Designing a nanobody against RsbW

The site on the serine-protein kinase RsbW, here from the Bacteroidota/Chlorobiota group, poses a problem of mixed chemistry. Its helices and loops present acidic, basic and hydrophobic side chains close together. A nanobody that covers this surface has to bury the greasy parts while compensating the charged groups for the water they lose.

Target sequence: MEKINKIRVSSSTKNLAKLRNFIEKNAIDSGIDDSTINQIIMSVDEACTNIIKHAHKFNENETIDVETKSDKGQFKIILMYKGKGFDPNDLSSPDMKEYFNNFKVGGLGVPIMKKFMNKIEYVRLNSDKNFLTLIKYL

Starting nanobody sequence: DVQLQESGGGLVQAGGSLRLSCAASGSTLSDGYVGWWRQAPGKEREFVARIFDGRYTFLADSVKGRFTISIDSAENTLALQMNRLKPEDTAVYYCFAIFDRDYWGQGTQVTVSS

Backbone model:
């Protein structure tokens, strides 16, 4: 039995409820308060919605692998997915207000992730694997 | 197939309130990413509010503190309670949802007179 917290969900908004429950449990087990848990969940929801729409194009046969880690005063959520990636740090220029006015459904999650998470890391391996890490300082 | 139908728009004086409703058929709103966008005359469509799972909400800064978004699971409706309305809130308000693709309602007009 591993203590590493991992889950795989199919790429569908219907399956995000399982992911939310998984993250909530692991955050509670790490001693994180309810307000911070809600910020983390909203950030994960936006990240996964972007993956579903842009990387997977609503193909429910695709999957999102999610791992949580809690160490060194940080809580990390690592999202691994195949397909077209997006680097939230390359989108840093738009004003948040202007972003919502100009980036309709296709781009709505990045300001939320940047608002609630202390650090966002993105790594693309080869041409087909993406790792998006959302980091909350505790 | 999913269909979204807005209602509750109309003419209201500044400072007043309106409640918009979006009825959904063909899917369960609490399973999706659902919300409201608006479009004022001569402007691009702008985000207003969204909700996941009936509880995880986010509102645009321009409406925060004045608008509330919620889902009535029994009726399968999405609501936008709009308080302390300003002339700048005048727009066509669109319900939207993301399930297996993007879905948009036809819009409902909100007009706030000064």
């Amino acid at each position: 039995m591993e203590k590493i917290n991992k889950i795989r969900v199919s790429s569908s908004t219907k399956n995000l409820a399982k992911l939310r429950n998984f993250i909530e449990k692991n955050a509670i087990d790490s001693g994180i308060d309810d307000s911070t848990i809600n910020q983390i969940i909203m950030s994960v929801d936006e990240a996964c919605t972007n993956i579903i729409k842009h990387a997977h194009k609503f193909n429910e046969n695709e999957t999102i692998d999610v791992e949580t880690k809690s160490d060194k005063g940080q809580f990390k959520i690592i999202l691994m997915y195949k397909g077209k990636g997006f680097d939230p740090n390359d989108l840093s220029s738009p004003d948040m207000k202007e972003y919502f006015n100009n980036f309709k459904v296709g781009g709505l999650g990045v300001p939320i992730m940047k608002k609630f998470m202390n650090k966002i890391e993105y790594v693309r391996l080869n041409s087909d694997k993406n790792f998006l890490t959302l980091i909350k300082y505790l | 197939d999913v269909q979204l139908q807005e209602s509750g728009g109309g003419l209201v004086q500044a400072g007043g309130s309106l409640r918009l409703s979006c009825a959904a058929s063909g899917s369960t709103l609490s399973d999706g990413y659902v919300g409201w966008w608006r479009q004022a005359p001569g402007k691009e469509r702008e985000f207003v509010a969204r909700i996941f799972d009936g509880r995880y909400t986010f509102l645009a800064d321009s409406v925060k503190g004045r608008f509330t978004i919620s889902i009535d699971s029994a009726e399968n409706t999405l609501a936008l309670q709009m308080n302390r309305l300003k002339p700048e809130d005048t727009a066509v308000y669109y319900c939207f949802a993301i399930f297996d693709r993007d879905y948009w309602g036809q819009g409902t007009q909100v007009t706030v007179s000064s």

All structures and binding outcomes here are computed rather than measured. Residues are numbered sequentially along each chain, without an antibody numbering scheme. Each step mutates the parent, meaning the best design so far.

In the starting model, the binder's CDR1 lies against target T13, K14, E46 and T49. CDR2 forms salt bridges with target R20, E24 and E46 and sets three aromatic rings on the helices, while CDR3 reaches target K53 and F58. Both chains have a phenylalanine at position 58.

The first step makes two mutations in the binder, Y to H at position 56 in CDR2 and D to E at position 102 in CDR3. Predicted binding verdict: worsened. In the parent, Y56 rests on target R20, I41 and M42, and D102 forms a salt bridge with target K53. The variant cannot be placed reliably. Histidine offers less hydrophobic surface and glutamate holds its charge farther out, so either could be responsible. Neither is kept.

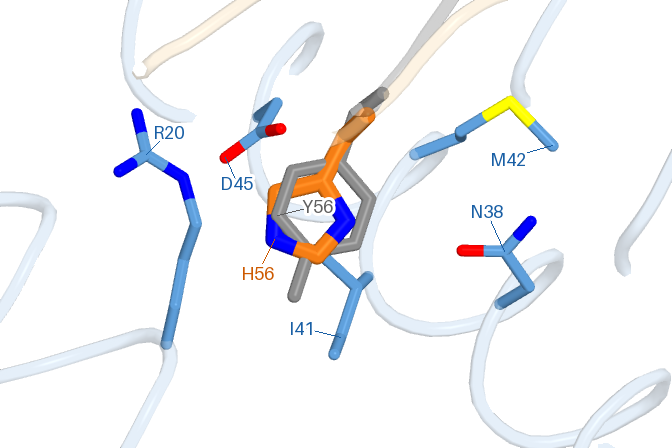
Y to H at binder position 56 near target R20, N38, I41, M42 and D45, with the old side chain gray, the new one orange and target residues blue. Throughout, dashed lines are the polar contacts of just the one model drawn; the discussion ignores those that don't recur across predictions.

When F to N at position 58 in CDR2 is introduced into the parent, predicted binding is weakened. The binder's phenylalanine lies against target I112, and with asparagine the model finds no dependable arrangement. A small polar amide is probably a poor partner for that hydrophobic side chain. The phenylalanine stays.

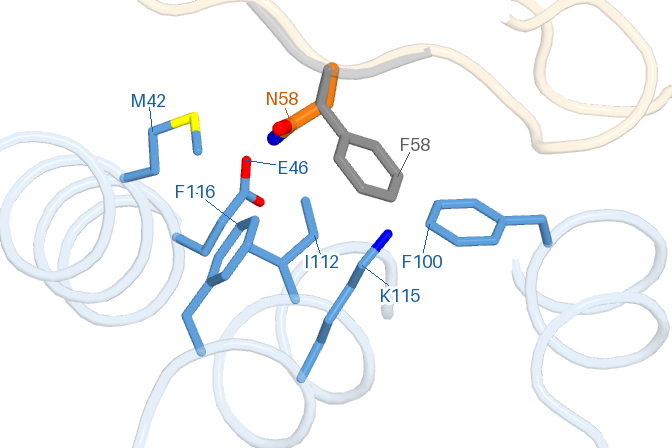
F to N at binder position 58, laid onto the parent's pose, with target M42, E46, F100, I112, K115 and F116.

A CDR2 mutation, T to Y at position 57, strengthens predicted binding. Both residues only graze target M42, so direct contact does not explain the gain. Elsewhere, binder F52 picks up target T13 and binder F58 picks up target K115, while binder R55 loses its salt bridge to target E24. The tyrosine may act by changing how the loop sits. It is carried forward.

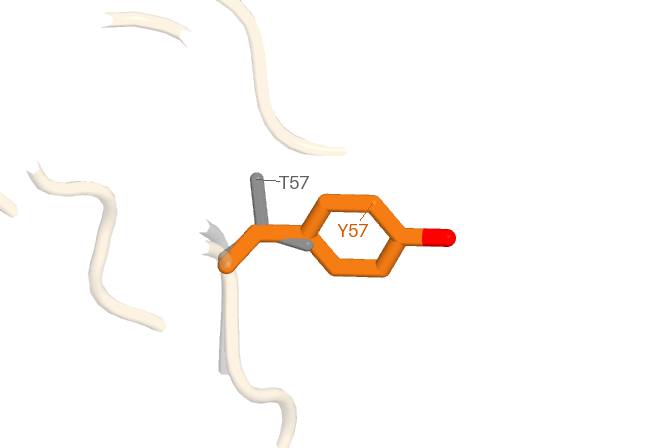
T to Y at binder position 57, with no target residue close enough to be drawn.

If the binder is given D to E at position 100 in CDR3, it is expected to bind worse. D100 hardly meets target F58, and the glutamate variant has no reliable placement. Since the charge is unchanged, the extra length may disturb the loop, though the contacts offer no explanation. The parent stands.

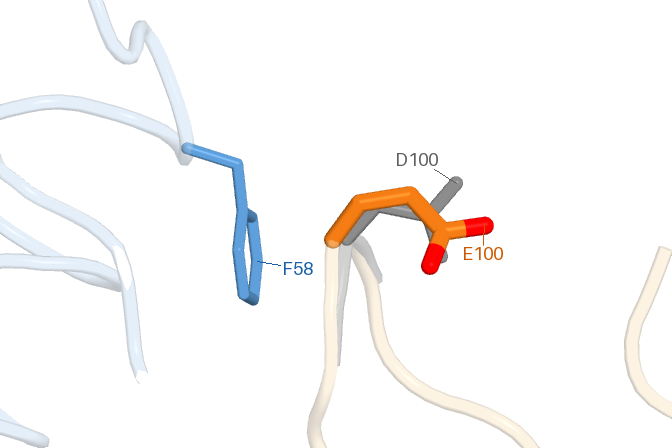
D to E at binder position 100, beside target F58.

Predicted binding verdict for G to E at position 32 in the binder's CDR1: worsened. The glycine just brushes target T13, and the variant's position on the target is uncertain. Glycine fits tight spaces and allows unusual backbone angles, and a long charged side chain may forfeit either advantage. G32 is retained.

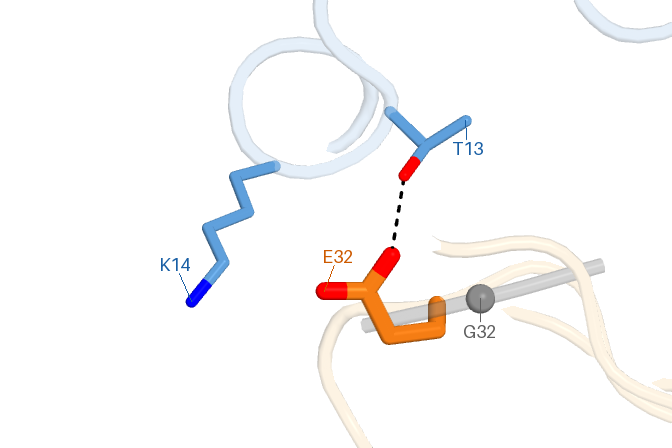
G to E at binder position 32, with target T13 and K14.

When Y to W at position 56 in CDR2 and I to M at position 98 in CDR3 are introduced into the parent, predicted binding is improved. The parent's Y56 touches target R20 and I41, and the broader tryptophan keeps both while adding E24 and N38. I98 touches only target F58, whereas the longer, unbranched methionine also reaches T13, T49, I52 and K53. In the framework, binder E44 gains a salt bridge to target K104 and binder W37 shifts from target V105 to G106, while in CDR2 binder F58 loses target K115. Both new side chains cover more of the target, but their contributions cannot be separated. Both enter the parent.

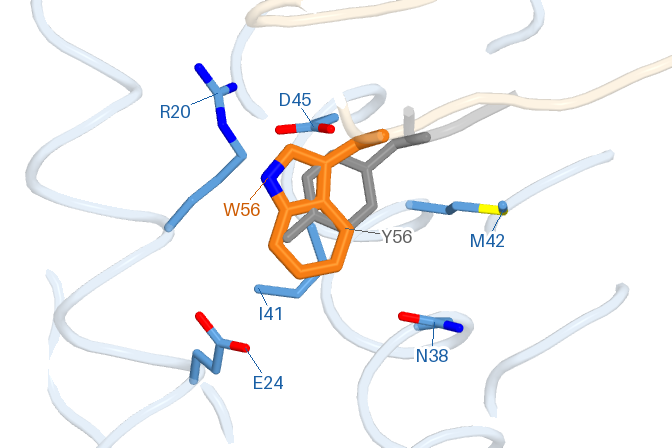
Y to W at binder position 56, with target R20, E24, N38, I41, M42 and D45.

A pair of binder mutations, R to N at position 50 in CDR2 and D to I at position 102 in CDR3, greatly weakens predicted binding. R50 forms salt bridges with target D45 and E46 and leans on L108, while D102 pairs with target K53. Neither replacement is charged, and the variant finds no convincing pose. Losing those ion pairs is the likely cause, although this step cannot say which matters more. Both mutations are dropped.

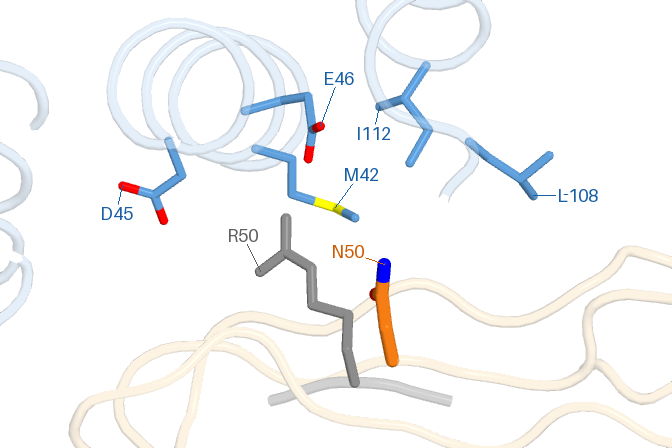
R to N at binder position 50, with target M42, D45, E46, L108 and I112.

If the binder is given D to K at position 31 in CDR1 and R to L at position 101 in CDR3, it is predicted to bind worse. D31 sits against target K14, but the lysine only skims T13 and K14. Position 101 has little contact with target F58 in either form, and binder E44 loses its packing against target K104. Repulsion between the new lysine and target K14 is plausible, though the leucine may contribute. The parent is unchanged.

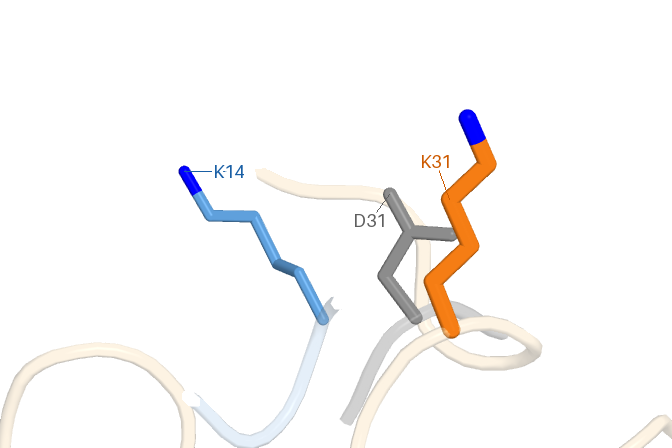
D to K at binder position 31, beside target K14.

Predicted binding verdict for Y to S at position 57 in the binder's CDR2: worsened. Serine, like tyrosine, scarcely reaches target M42. The differences appear in the framework, where binder W37 gains target V105 and binder E44 stops packing against target K104. Tyrosine has now outperformed two small hydroxyl residues, which suggests an indirect benefit from the ring, and it stays.

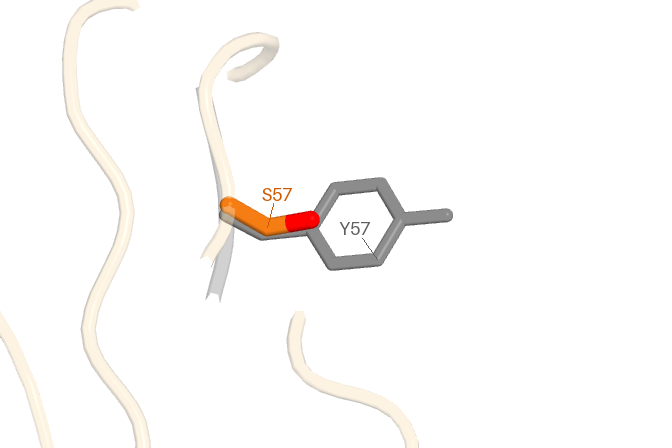
Y to S at binder position 57, with no target residue near enough to show.

When M to S at position 98 in CDR3 is introduced into the parent, predicted binding is greatly weakened. Methionine spans target T13, T49, I52, K53 and F58, and the serine variant cannot be positioned with confidence. Serine is probably too short and polar to fill a space lined by these side chains. M98 is kept.

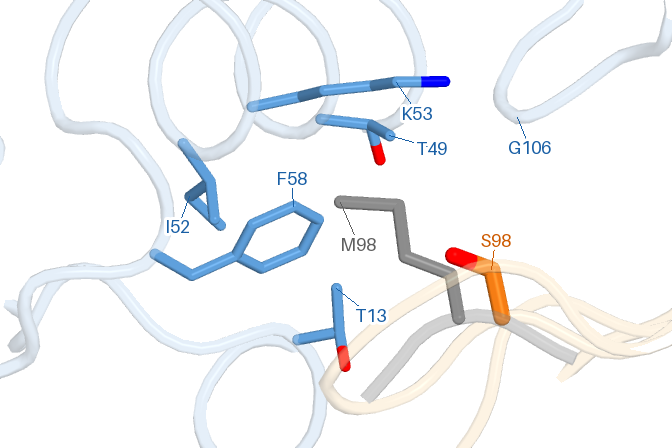
M to S at binder position 98, with target T13, T49, I52, K53, F58 and G106.

A double mutation in the binder, W to Y at position 56 and M to L at position 98, weakens predicted binding. Tyrosine keeps target R20, N38 and I41 and exchanges packing against E24 for a hydrogen bond. Leucine keeps target T13, T49 and F58 but misses I52 and K53. Binder R50 also loses its salt bridge to target D45, and binder F58 loses target L108. Reach may matter even among similar side chains, but the loss cannot be assigned to one position. The parent stands.

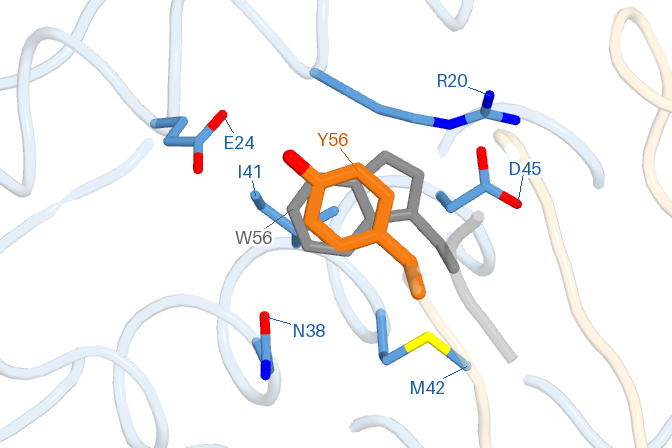
W to Y at binder position 56, with target R20, E24, N38, I41, M42 and D45.

If the binder is given F to S at position 96 in CDR3, it is expected to bind about as well as before. Phenylalanine lies on target G106, while serine meets V105. Binder Y33 and W56 gain target G106 and I37 respectively, and the backbone of binder Y57 hydrogen bonds to target N38. Against that, binder W37 loses target G106 and binder E44 loses target K104. The gains and losses appear to cancel, and the parent keeps F96.

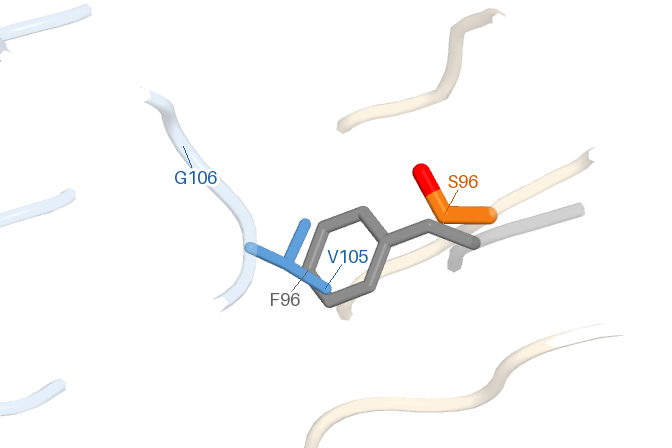
F to S at binder position 96, with target V105 and G106.

Predicted binding verdict for R to P at position 50 in CDR2 together with F to L at position 99 in CDR3: greatly worsened. The parent's R50 engages target D45, E46 and L108, whereas F99 only grazes target T13 and F58. No reliable complex emerges for the variant. Proline removes the charge and constrains the backbone, making it the likelier cause, though it is not tested alone. Neither mutation is kept.

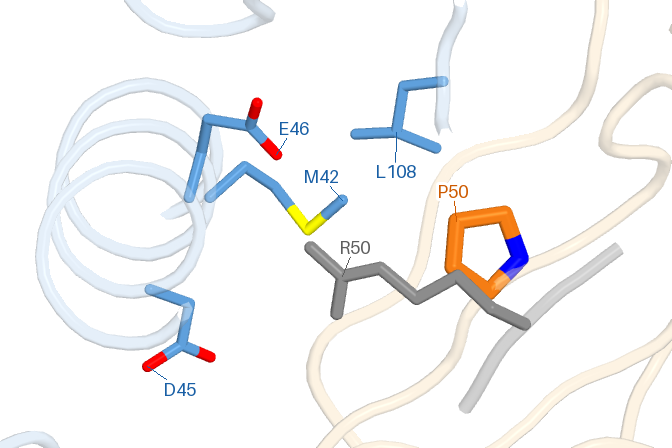
R to P at binder position 50, with target M42, D45, E46 and L108.

When G to P at position 32 in CDR1 and Y to I at position 57 in CDR2 are introduced into the parent, predicted binding is greatly weakened. Before and after, position 32 only brushes target T13 and position 57 only brushes target M42. Binder Y33, however, loses its packing against target E46. Proline may distort the backbone next to Y33, and removing the ring at 57 may add to the cost, but the contacts explain little of so large a drop. The variant is discarded.

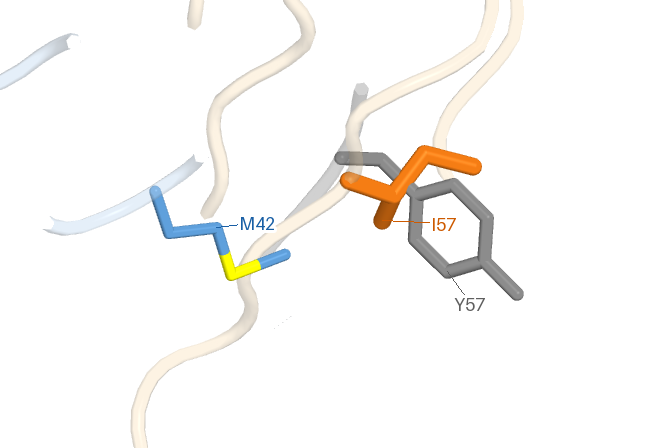
Y to I at binder position 57, beside target M42.

A CDR2 mutation, F to S at position 52, greatly strengthens predicted binding. Phenylalanine touches target T13, L16, R20, D45 and T49. Serine touches R20 and forms a hydrogen bond with D45. Its neighbors gain as well: binder R50 hydrogen bonds to the backbone of target M42, binder W56 reaches target I37, and the backbone of binder Y57 hydrogen bonds to target N38. A small hydroxyl probably suits the charged surroundings better than a bulky ring and lets the loop settle closer. S52 joins the parent.

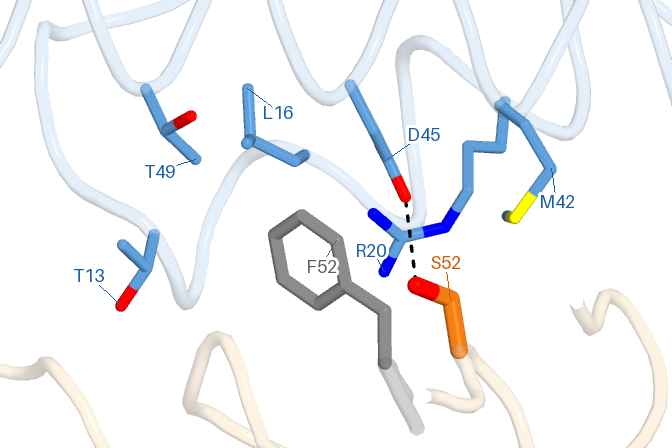
F to S at binder position 52, with target T13, L16, R20, M42, D45 and T49.

If the binder is given R to W at position 50, it is predicted to bind far worse. Tryptophan still lies against target M42 and D45, but the salt bridges to D45 and E46 and the hydrogen bond to the M42 backbone are gone. With position 50 changed alone, the result suggests that bulk cannot substitute for a positive charge facing these two acids. R50 stays.

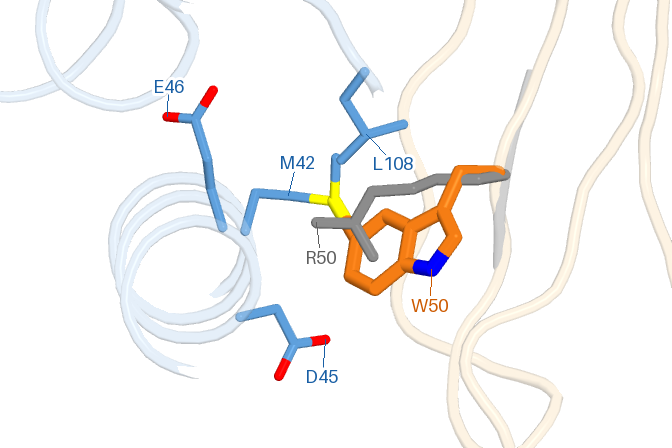
R to W at binder position 50, with target M42, D45, E46 and L108.

Predicted binding verdict for D to V at position 53 and F to D at position 58, both in the binder's CDR2: greatly worsened. D53 rests on target A17 and forms a salt bridge with R20, which valine hardly reaches. Binder F58 nests among target M42, L108, I112, K115 and F116, whereas aspartate retains only F116 and a salt bridge to K115. New links from binder S52 to target R20 and from binder R55 to target D34 do not compensate. The lost ion pair and the uncovered hydrophobic patch may both contribute. The parent stands.

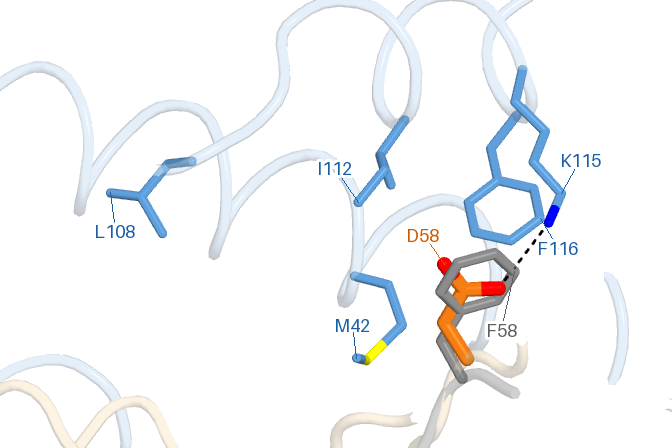
F to D at binder position 58, with target M42, L108, I112, K115 and F116.

When D to N at position 100 in CDR3 is introduced into the parent, predicted binding is left essentially unchanged. Both residues only skim target F58. Given the earlier loss with glutamate, side-chain length seems to matter more here than charge. The parent keeps D100.

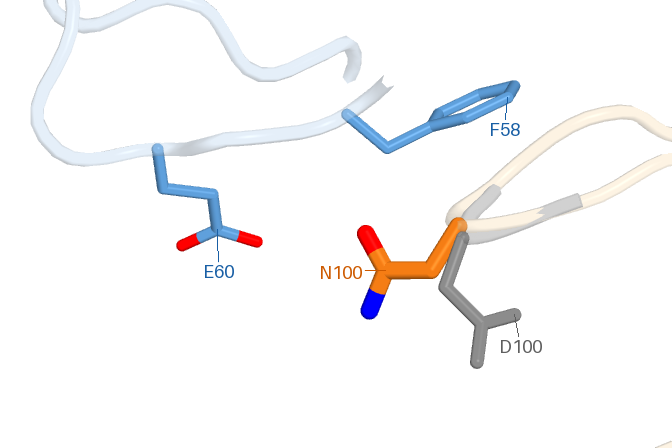
D to N at binder position 100, with target F58 and E60.

The best design overall carries F to S at position 52, Y to W at position 56, T to Y at position 57 and I to M at position 98. It is predicted to bind far better than the starting nanobody, and its interface is modelled with confidence.

Final nanobody sequence: DVQLQESGGGLVQAGGSLRLSCAASGSTLSDGYVGWWRQAPGKEREFVARISDGRWYFLADSVKGRFTISIDSAENTLALQMNRLKPEDTAVYYCFAMFDRDYWGQGTQVTVSS

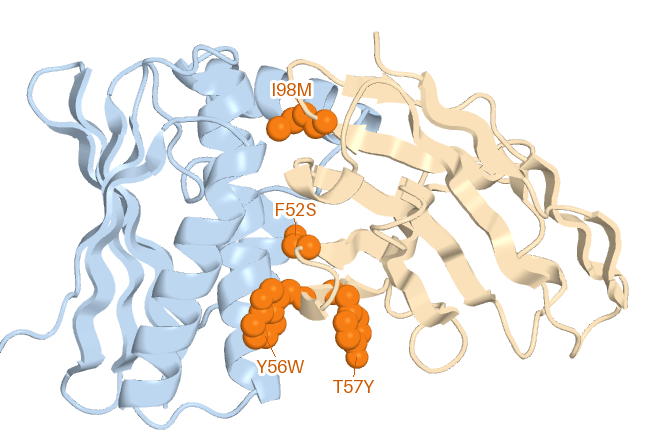
The whole final complex, with the target pale blue, the binder pale orange and the side chains that differ from the start as orange spheres.

Against the charged part of this site, the predictions favor arginine at binder position 50, facing target D45 and E46, and a small hydrogen-bonding residue at 52, next to target R20 and D45. Aspartates at binder positions 31, 53 and 102 complement target K14, R20 and K53, although none is tested alone.

For packing, the predictions favor an aromatic ring at binder position 58 on the patch around target I112, and a long, flexible hydrophobic residue at 98 against target T49, K53 and F58. Methionine there, together with tryptophan at 56 over target I37, N38 and I41, is the best pairing tried. Tyrosine at 57 and glycine at 32 are also preferred, probably for indirect reasons, while position 96 tolerates serine and position 100 tolerates asparagine.

The changes to avoid in the binder, as modelled, are removing the charge at 50, restoring the bulky ring at 52, putting small polar residues at 58 or 98, and lengthening the acid at 100.